The target is a Nudix hydrolase domain-containing protein from Staphylococcus: MITNDQFNNKIEMQFTNPDDQANGEHVLAIPLYQGKYILTNHKKRGIEFPGGKIEKNETSENAIKRELFEETGAIVQDMQYIAQYTVYHPNGKRWFTKDVFAVNVKKIESKQDYLETNGPVIVHTLDAIDEHEKSYLLTDEVILKCAERVNQLGLYQ

The starting design is an 84-residue helical minibinder: MLTAAELEAMTLPQIEAELRRMLRELRRVKRAIKRARRRGEPPAEADLTTFGQLRNVIAYTLDKYGDQLAAFEELSAEHLRILQ

Predicted starting complex, target first:
């Protein structure tokens, strides 16, 4: 699919086939715990799905586990690679790619420090979050389509 | 709201100046929200909307252009201080 983000950057997204391997530069988690979304309250950006850059010699799956724990205290039970998207500069050049995972959360541990975030935000629906608290990353069409895909696949409901 | 194309057309000094302007406005709106809450009143809806829009544009601009700015650390720290 082809869409734009809120700043009018072009985005190309593909849902994965079962045999596809994650090879993006960043990860995004759509985590579910007892049928609820686990988001994080980023100190600068607001409420968003957890994620970040994949580190050197790190798999996408390990980046998901690390970012989820750092930002929310959530412990991964299992996950599925559901989508990859590419963000383009206004000049048409490729900027970066993100691997999107649906994540089944086993439990959420309380932490004293969530580093770049103020910890987890747990909601049944994204509509429960006030618009002024949402990160620009949470309101992009591509992110909402990925969350919709998780529901369509019946993952971790 | 600024688009990615509008920001890309700016020079780095222009982006820095725009960030400083938006941070001043974010501070002004944050103080208005705080004053309303201290009086036991709901904040004005326009102030909440402006706060969210400025937060988004500032965060986006710092995420995409910040490490090209000499003042990045200063601007990032001011952003966090206002949001606390």
């Amino acid at each position: 699919m082809i869409t734009n983000d809120q700043f009018n950057n072009k985005i190309e997204m593909q849902f994965t086939n079962p045999d596809d391997q994650a090879n993006g530069e960043h990860v995004l988690a759509i985590p579910l715990y007892q049928g609820k979304y686990i988001l994080t309250n980023h100190k600068k950006r607001g409420i968003e799905f957890p994620g970040g850059k994949i580190e050197k010699n790190e798999t996408s799956e390990n980046a998901i586990k690390r970012e989820l724990f750092e930002e929310t205290g959530a412990i991964v039970q299992d996950m599925q690679y559901i989508a990859q998207y590419t963000v383009y500069h206004p000049n048409g050049k490729r900027w970066f790619t993100k691997d999107v995972f649906a994540v089944n959360v086993k439990k959420i541990e309380s932490k004293q420090d969530y580093l770049e975030t103020n910890g987890p935000v747990i909601v049944h629906t994204l509509d429960a979050i006030d618009e002024h608290e949402k990160s620009y990353l949470l309101t992009d069409e591509v992110i909402l389509k990925c969350a919709e895909r998780v529901n369509q696949l019946g993952l971790y409901q | 709201m600024l688009t990615a194309a509008e920001l890309e057309a700016m020079t780095l000094p222009q982006i820095e100046a725009e960030l400083r302007r938006m941070l001043r406005e974010l501070r002004r709106v944050k103080r208005a929200i705080k004053r309303a809450r201290r009086r036991g009143e709901p904040p004005a809806e326009a102030d909440l909307t402006t706060f969210g829009q400025l937060r988004n544009v500032i965060a986006y601009t710092l995420d995409k252009y910040g490490d090209q700015l000499a003042a990045f650390e200063e601007l990032s720290a001011e952003h966090l201080r206002i949001l606390q």

The site consists largely of loops. The binder's N-terminus and helix 1 lie against target Phe7 and Pro90. Helix 3 spans target His132, Tyr136, Arg45 and Trp95, while helix 4 covers target Lys43 and Lys44. The surface thus combines aromatic rings with a positively charged loop.

No binding measurements enter this account; every structure and effect is predicted. Each step changes the binder and is compared with the parent sequence, the best design up to that point.

Step 1 changes Leu2 to Met in the N-terminal loop and Ala4 to Thr in helix 1. Predicted effect on binding: unfavorable. Ala4 makes a backbone-to-backbone hydrogen bond with target Phe7 and rests against target Phe7 and Pro90. Thr4 keeps only the Phe7 packing, Met2 finds no lasting contact, and binder Met1 leaves target Gln6 and Phe7. Branched threonine may disturb the backbone pairing, though the two changes cannot be separated.

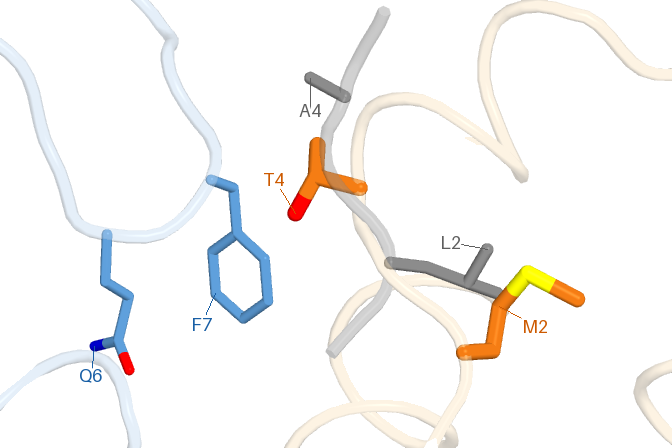
Ala4 to Thr and Leu2 to Met, with the old binder laid onto the new pose, old side chains gray, new ones orange, and target Gln6 and Phe7 blue. These views use one predicted model apiece and draw its polar contacts as dashes; the discussion ignores those that don't recur across predictions.

In step 2, with Ala5 changed to Val in helix 1, the modelled complex stays about as stable as before. Alanine grazes target Pro90, and the larger valine settles against it. That extra nonpolar contact apparently adds little, and the parent sequence keeps Ala5.

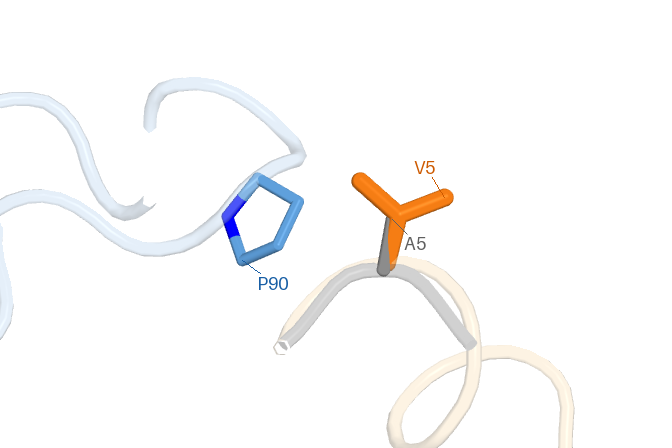
Ala5 to Val beside target Pro90.

Step 3 changes Gly52 to Ser and Tyr60 to Phe, both in helix 3, and the predicted interface is less stable. Ser52 gains a hydrogen bond to the backbone of target His132, and binder Arg55 gains backbone bonds nearby. Phe60 stays against target Phe7 and Tyr136 and adds Trp95, but lacks the hydroxyl that bonds to target Asn9. Binder Asn56 also loses its bond to the target Tyr136 backbone. These polar losses may outweigh the gains.

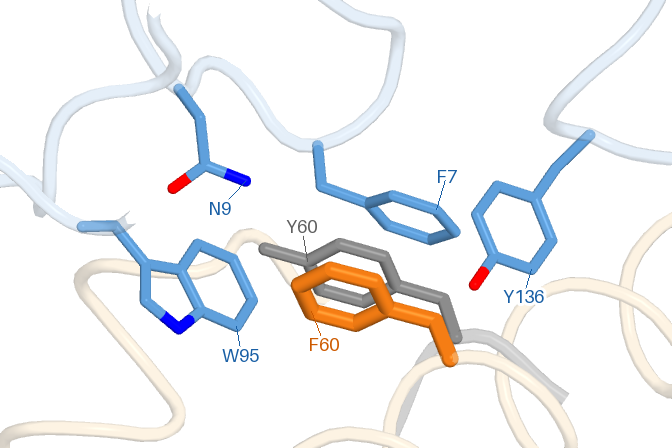
Tyr60 to Phe among target Phe7, Asn9, Trp95 and Tyr136.

Step 4 pairs Thr3 to Ile, in the N-terminal loop, with Arg55 to Gln, in helix 3. What this produces is far weaker predicted binding, with no reliable placement of the binder. In the parent sequence, Thr3 only brushes target Phe7, whereas Arg55 bonds to the backbone of target Lys44 and lies along target Arg45. Shorter, neutral glutamine is therefore the likelier cause.

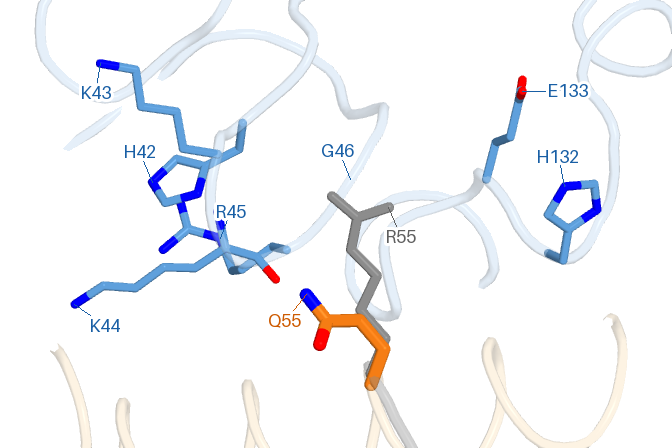
Arg55 to Gln, laid onto the parent pose, with target His42 through Gly46, His132 and Glu133.

Step 5 changes Thr3 to Trp and, in helix 3, Asp63 to Trp. Computed effect: strongly unfavorable. Asp63 forms a salt bridge with target Arg45, which a bulky, uncharged indole cannot replace. This is a reasonable explanation, but the variant's position is too uncertain to read contacts from, and Trp3 may contribute.

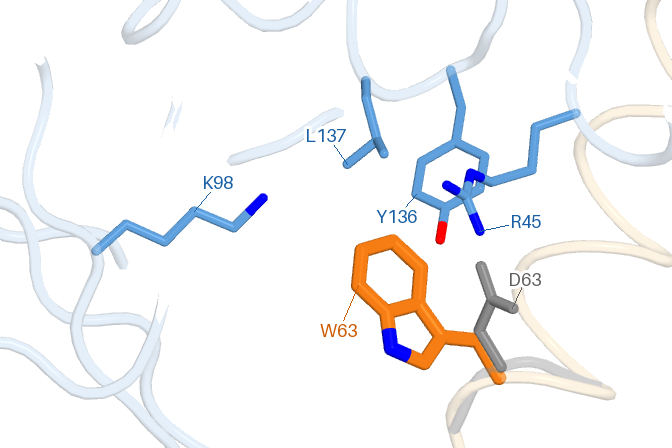
Asp63 to Trp, laid onto the parent pose, with target Arg45, Lys98, Tyr136 and Leu137.

In step 6, owing to Ala59 to Val and Tyr60 to Asp in helix 3, the modelled complex weakens greatly and has no dependable arrangement. Ala59 sits against target Arg45, where valine may crowd. Aspartate at position 60 removes the ring that meets target Phe7 and Tyr136, and would put a charge among aromatic groups, where shedding water is costly.

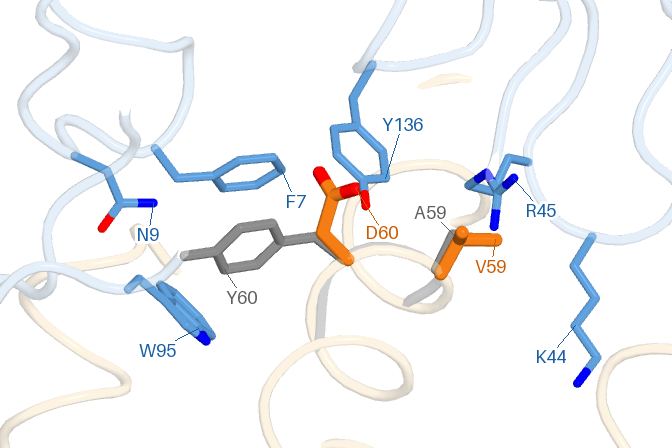
Tyr60 to Asp and Ala59 to Val, laid onto the parent pose, with target Phe7, Asn9, Lys44, Arg45, Trp95 and Tyr136.

Step 7 changes Glu8 to Val in helix 1 and Leu83 to Tyr in helix 4. The interface afterward is expected to be less stable. Val8 reaches target His89 and Pro90, more than glutamate does, but Tyr83 gives up leucine's packing against target Lys44. The nonpolar stem of a lysine is a useful surface, and uncovering it may cost more than valine recovers.

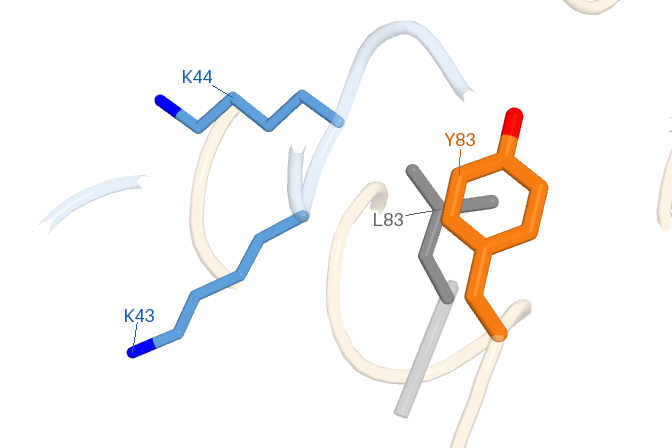
Leu83 to Tyr near target Lys43 and Lys44.

Step 8 changes Glu8 to Asp and, in helix 2, Lys30 to Arg. What the pair produces is tighter predicted binding, and both enter the parent sequence. Each preserves its charge. The shorter Asp8 rests on target Pro90, which Glu8 hardly reaches, while position 30 has no stable target contact either way. Binder Arg55 gains bonds to the backbone of target His132 and Glu133, suggesting a shift in seating that cannot be assigned to either change alone.

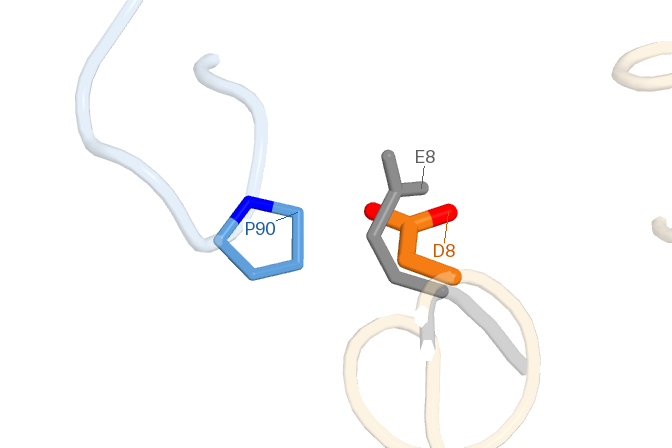
Glu8 to Asp beside target Pro90.

Step 9 changes Leu2 to Ile. Predicted effect: essentially none. Both isomers merely skim target Phe7. Binder Met1 loses contact with target Gln6, and binder Leu80 with target Lys44, at no evident cost. Leu2 stays.

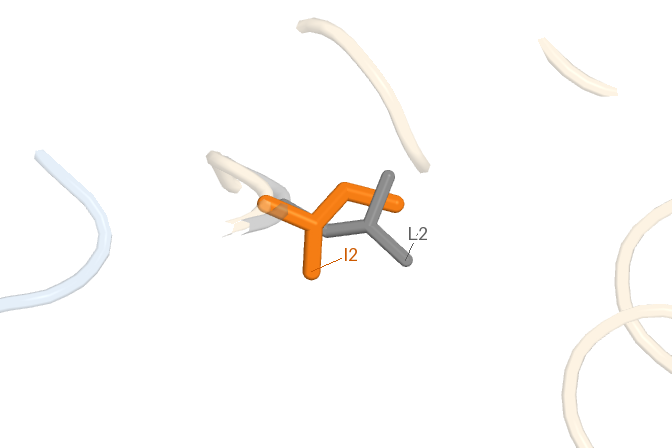
Leu2 to Ile, with no target residue close enough to draw.

In step 10, owing to Arg55 to Ser, the computed complex weakens sharply, leaving no trustworthy binding geometry. Arg55 in the parent sequence lies against target Arg45 and Glu133 and bonds to the backbone of target His132, Glu133 and Lys134. Serine has neither the reach nor the guanidinium group that suits backbone carbonyls. This single change isolates the importance of Arg55.

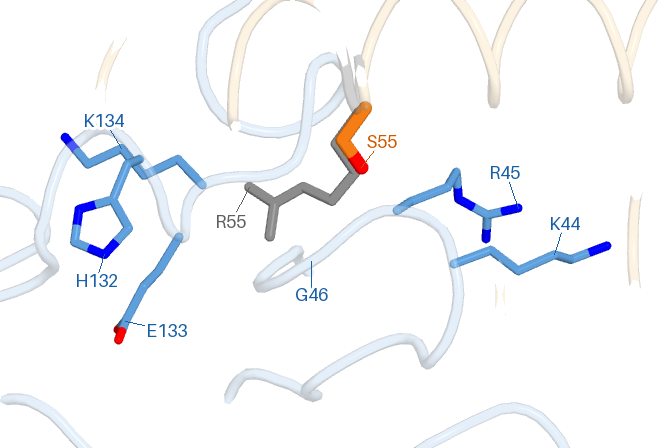
Arg55 to Ser, laid onto the parent pose, with target Lys44 through Gly46 and His132 through Lys134.

Step 11 changes Phe51 to Tyr and Arg55 to Met, both in helix 3. The predicted interface is far less stable, and its contacts cannot be resolved. Phe51 touches target His132, so an added hydroxyl could matter. More probably, methionine offers length without arginine's charge or hydrogen bond donors.

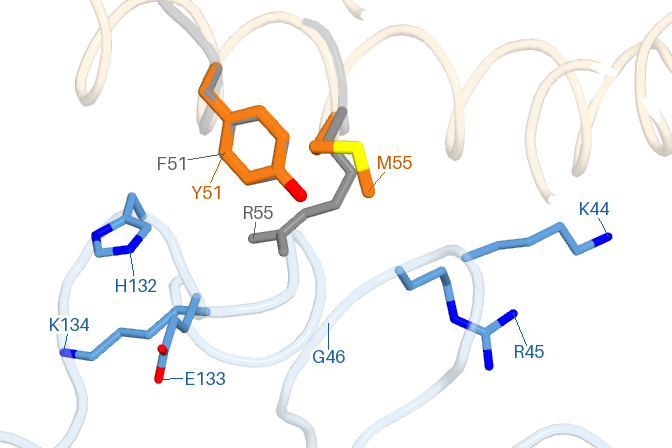
Arg55 to Met and Phe51 to Tyr, laid onto the parent pose, with target Lys44 through Gly46 and His132 through Lys134.

In step 12, what Arg55 to His and Leu83 to Arg produce is weaker predicted binding. His55 stays against target Arg45 and bonds to its backbone, perhaps why this loss is milder than with the other replacements, but it no longer reaches the target's His132 to Lys134 stretch. Arg83 trades packing on target Lys44 for a bond to the target Lys43 backbone, and binder Ser76 and His79 both release Lys44. Added positive charge may suit this basic loop poorly.

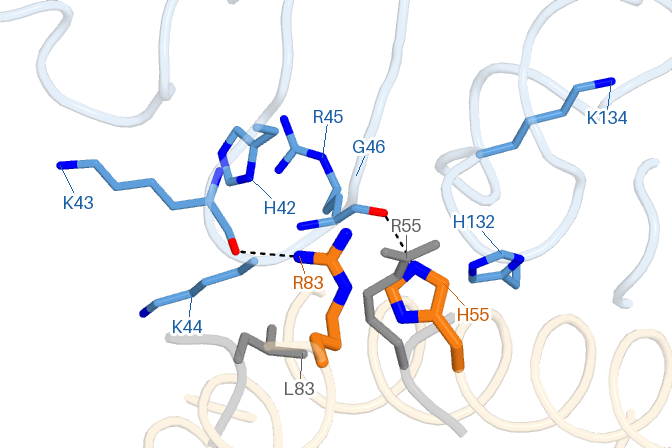
Arg55 to His and Leu83 to Arg, with target His42 through Gly46, His132 and Lys134.

Step 13 changes Ala4 to Ile and Asp63 to Arg. Modelled effect: strongly unfavorable, with no credible docking. Asp63 now bonds to target Tyr136 as well as pairing with target Arg45, and arginine would turn that charge attraction into repulsion. Branched Ile4 may also upset the backbone bond to target Phe7, as suspected for threonine.

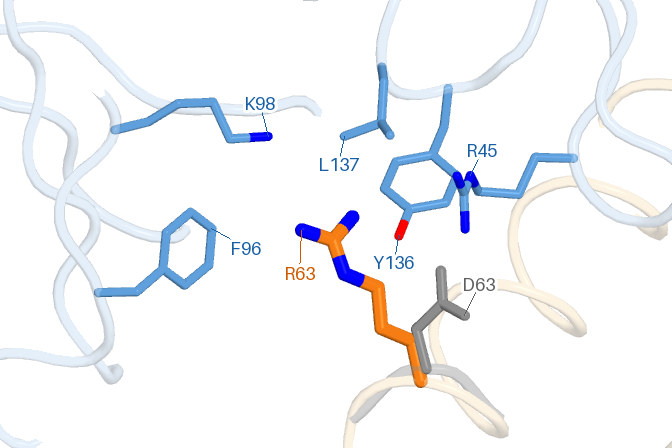
Asp63 to Arg, laid onto the parent pose, with target Arg45, Phe96, Lys98, Tyr136 and Leu137.

In step 14, owing to Leu80 to Tyr in helix 4, the predicted complex weakens. Leucine touches target Lys43 and Lys44, while tyrosine retains only Lys43. The Lys44 contact also disappears harmlessly in step 9, so the ring's bulk or polarity may matter more than that loss.

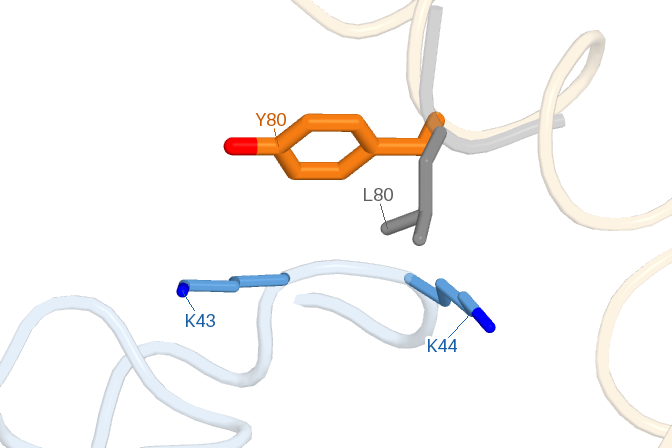
Leu80 to Tyr near target Lys43 and Lys44.

Step 15 changes His79 to Asp in helix 4. The computed interface is much less stable, and the binder cannot be placed with confidence. An acid near target Lys44 looks attractive, but histidine's role here is packing. Aspartate probably offers too little surface and is costly to bury.

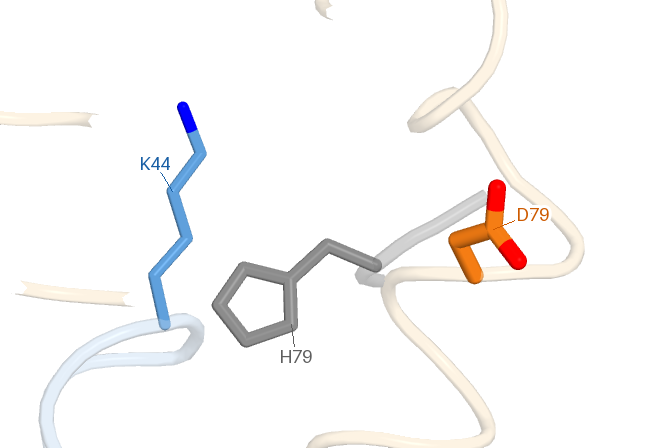
His79 to Asp beside target Lys44.

In step 16, what Glu18 to Ile in helix 2 produces is tighter predicted binding, and the change is kept. Neither residue holds a target contact, and binder Leu80 even slips off target Lys44. The contacts do not explain this gain.

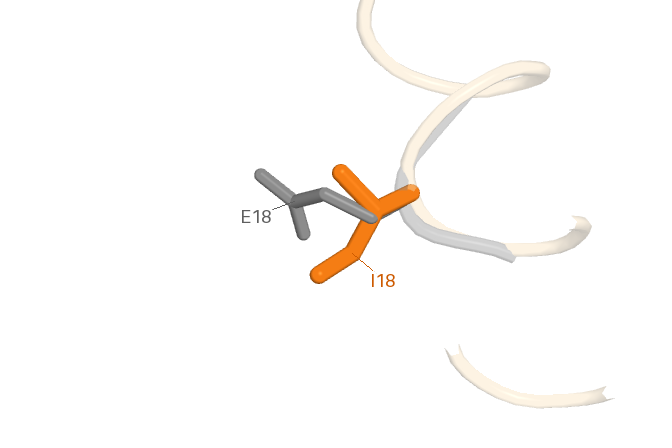
Glu18 to Ile, with no target residue close enough to draw.

Step 17 changes Val57 to Ala in helix 3 and His79 to Phe in helix 4. The interface is predicted to be more stable, and both changes are kept. Position 57 remains at the fringe of target Phe7. Phe79 covers target Lys44 as histidine does, with a less polar ring that may better suit the lysine stem. Binder Arg55 now bonds to the backbone of target His42, Lys43 and Lys44. Neither change is tested alone, so neither can take the credit.

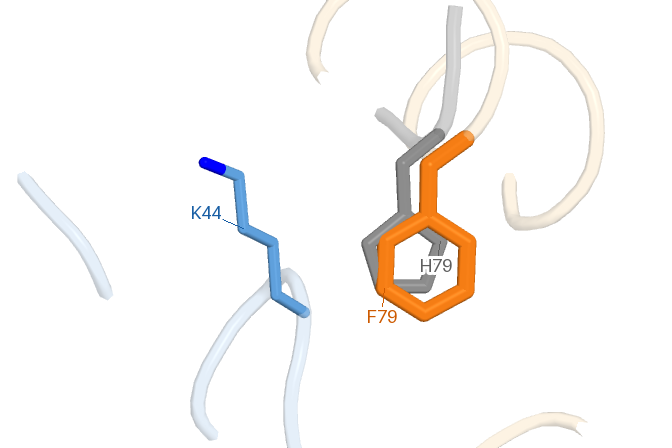
His79 to Phe beside target Lys44.

The best design carries Glu8 to Asp, Glu18 to Ile, Lys30 to Arg, Val57 to Ala and His79 to Phe, and is predicted to bind far better than the start: MLTAAELDAMTLPQIEAILRRMLRELRRVRRAIKRARRRGEPPAEADLTTFGQLRNAIAYTLDKYGDQLAAFEELSAEFLRILQ

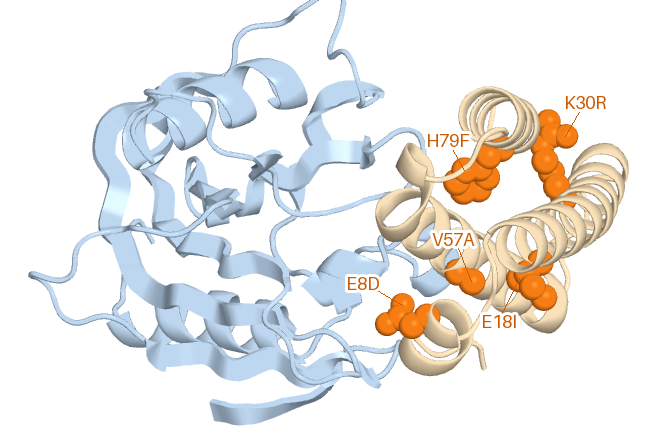
The whole final complex, with the target pale blue, the binder pale orange and side chains that differ from the start as orange spheres.

The predictions favor an interface carried by binder helix 3. Position 55 wants arginine, a long donor able to reach the backbone of the target's loops. Paired changes also point to tyrosine at 60, with its ring among the target's aromatics and its hydroxyl on target Asn9, and to aspartate at 63, opposite target Arg45.

On the flanks, they favor alanine at binder position 4 beside target Phe7, and nonpolar cover for target Lys43 and Lys44 from a ring at 79 and leucines at 80 and 83. They disfavor shortening or neutralizing Arg55, aspartate at 79 and tyrosine at 80. Less certainly, because these changes come in pairs, they also disfavor branching at 4, an acid at 60, bulk or positive charge at 63, and tyrosine or arginine at 83.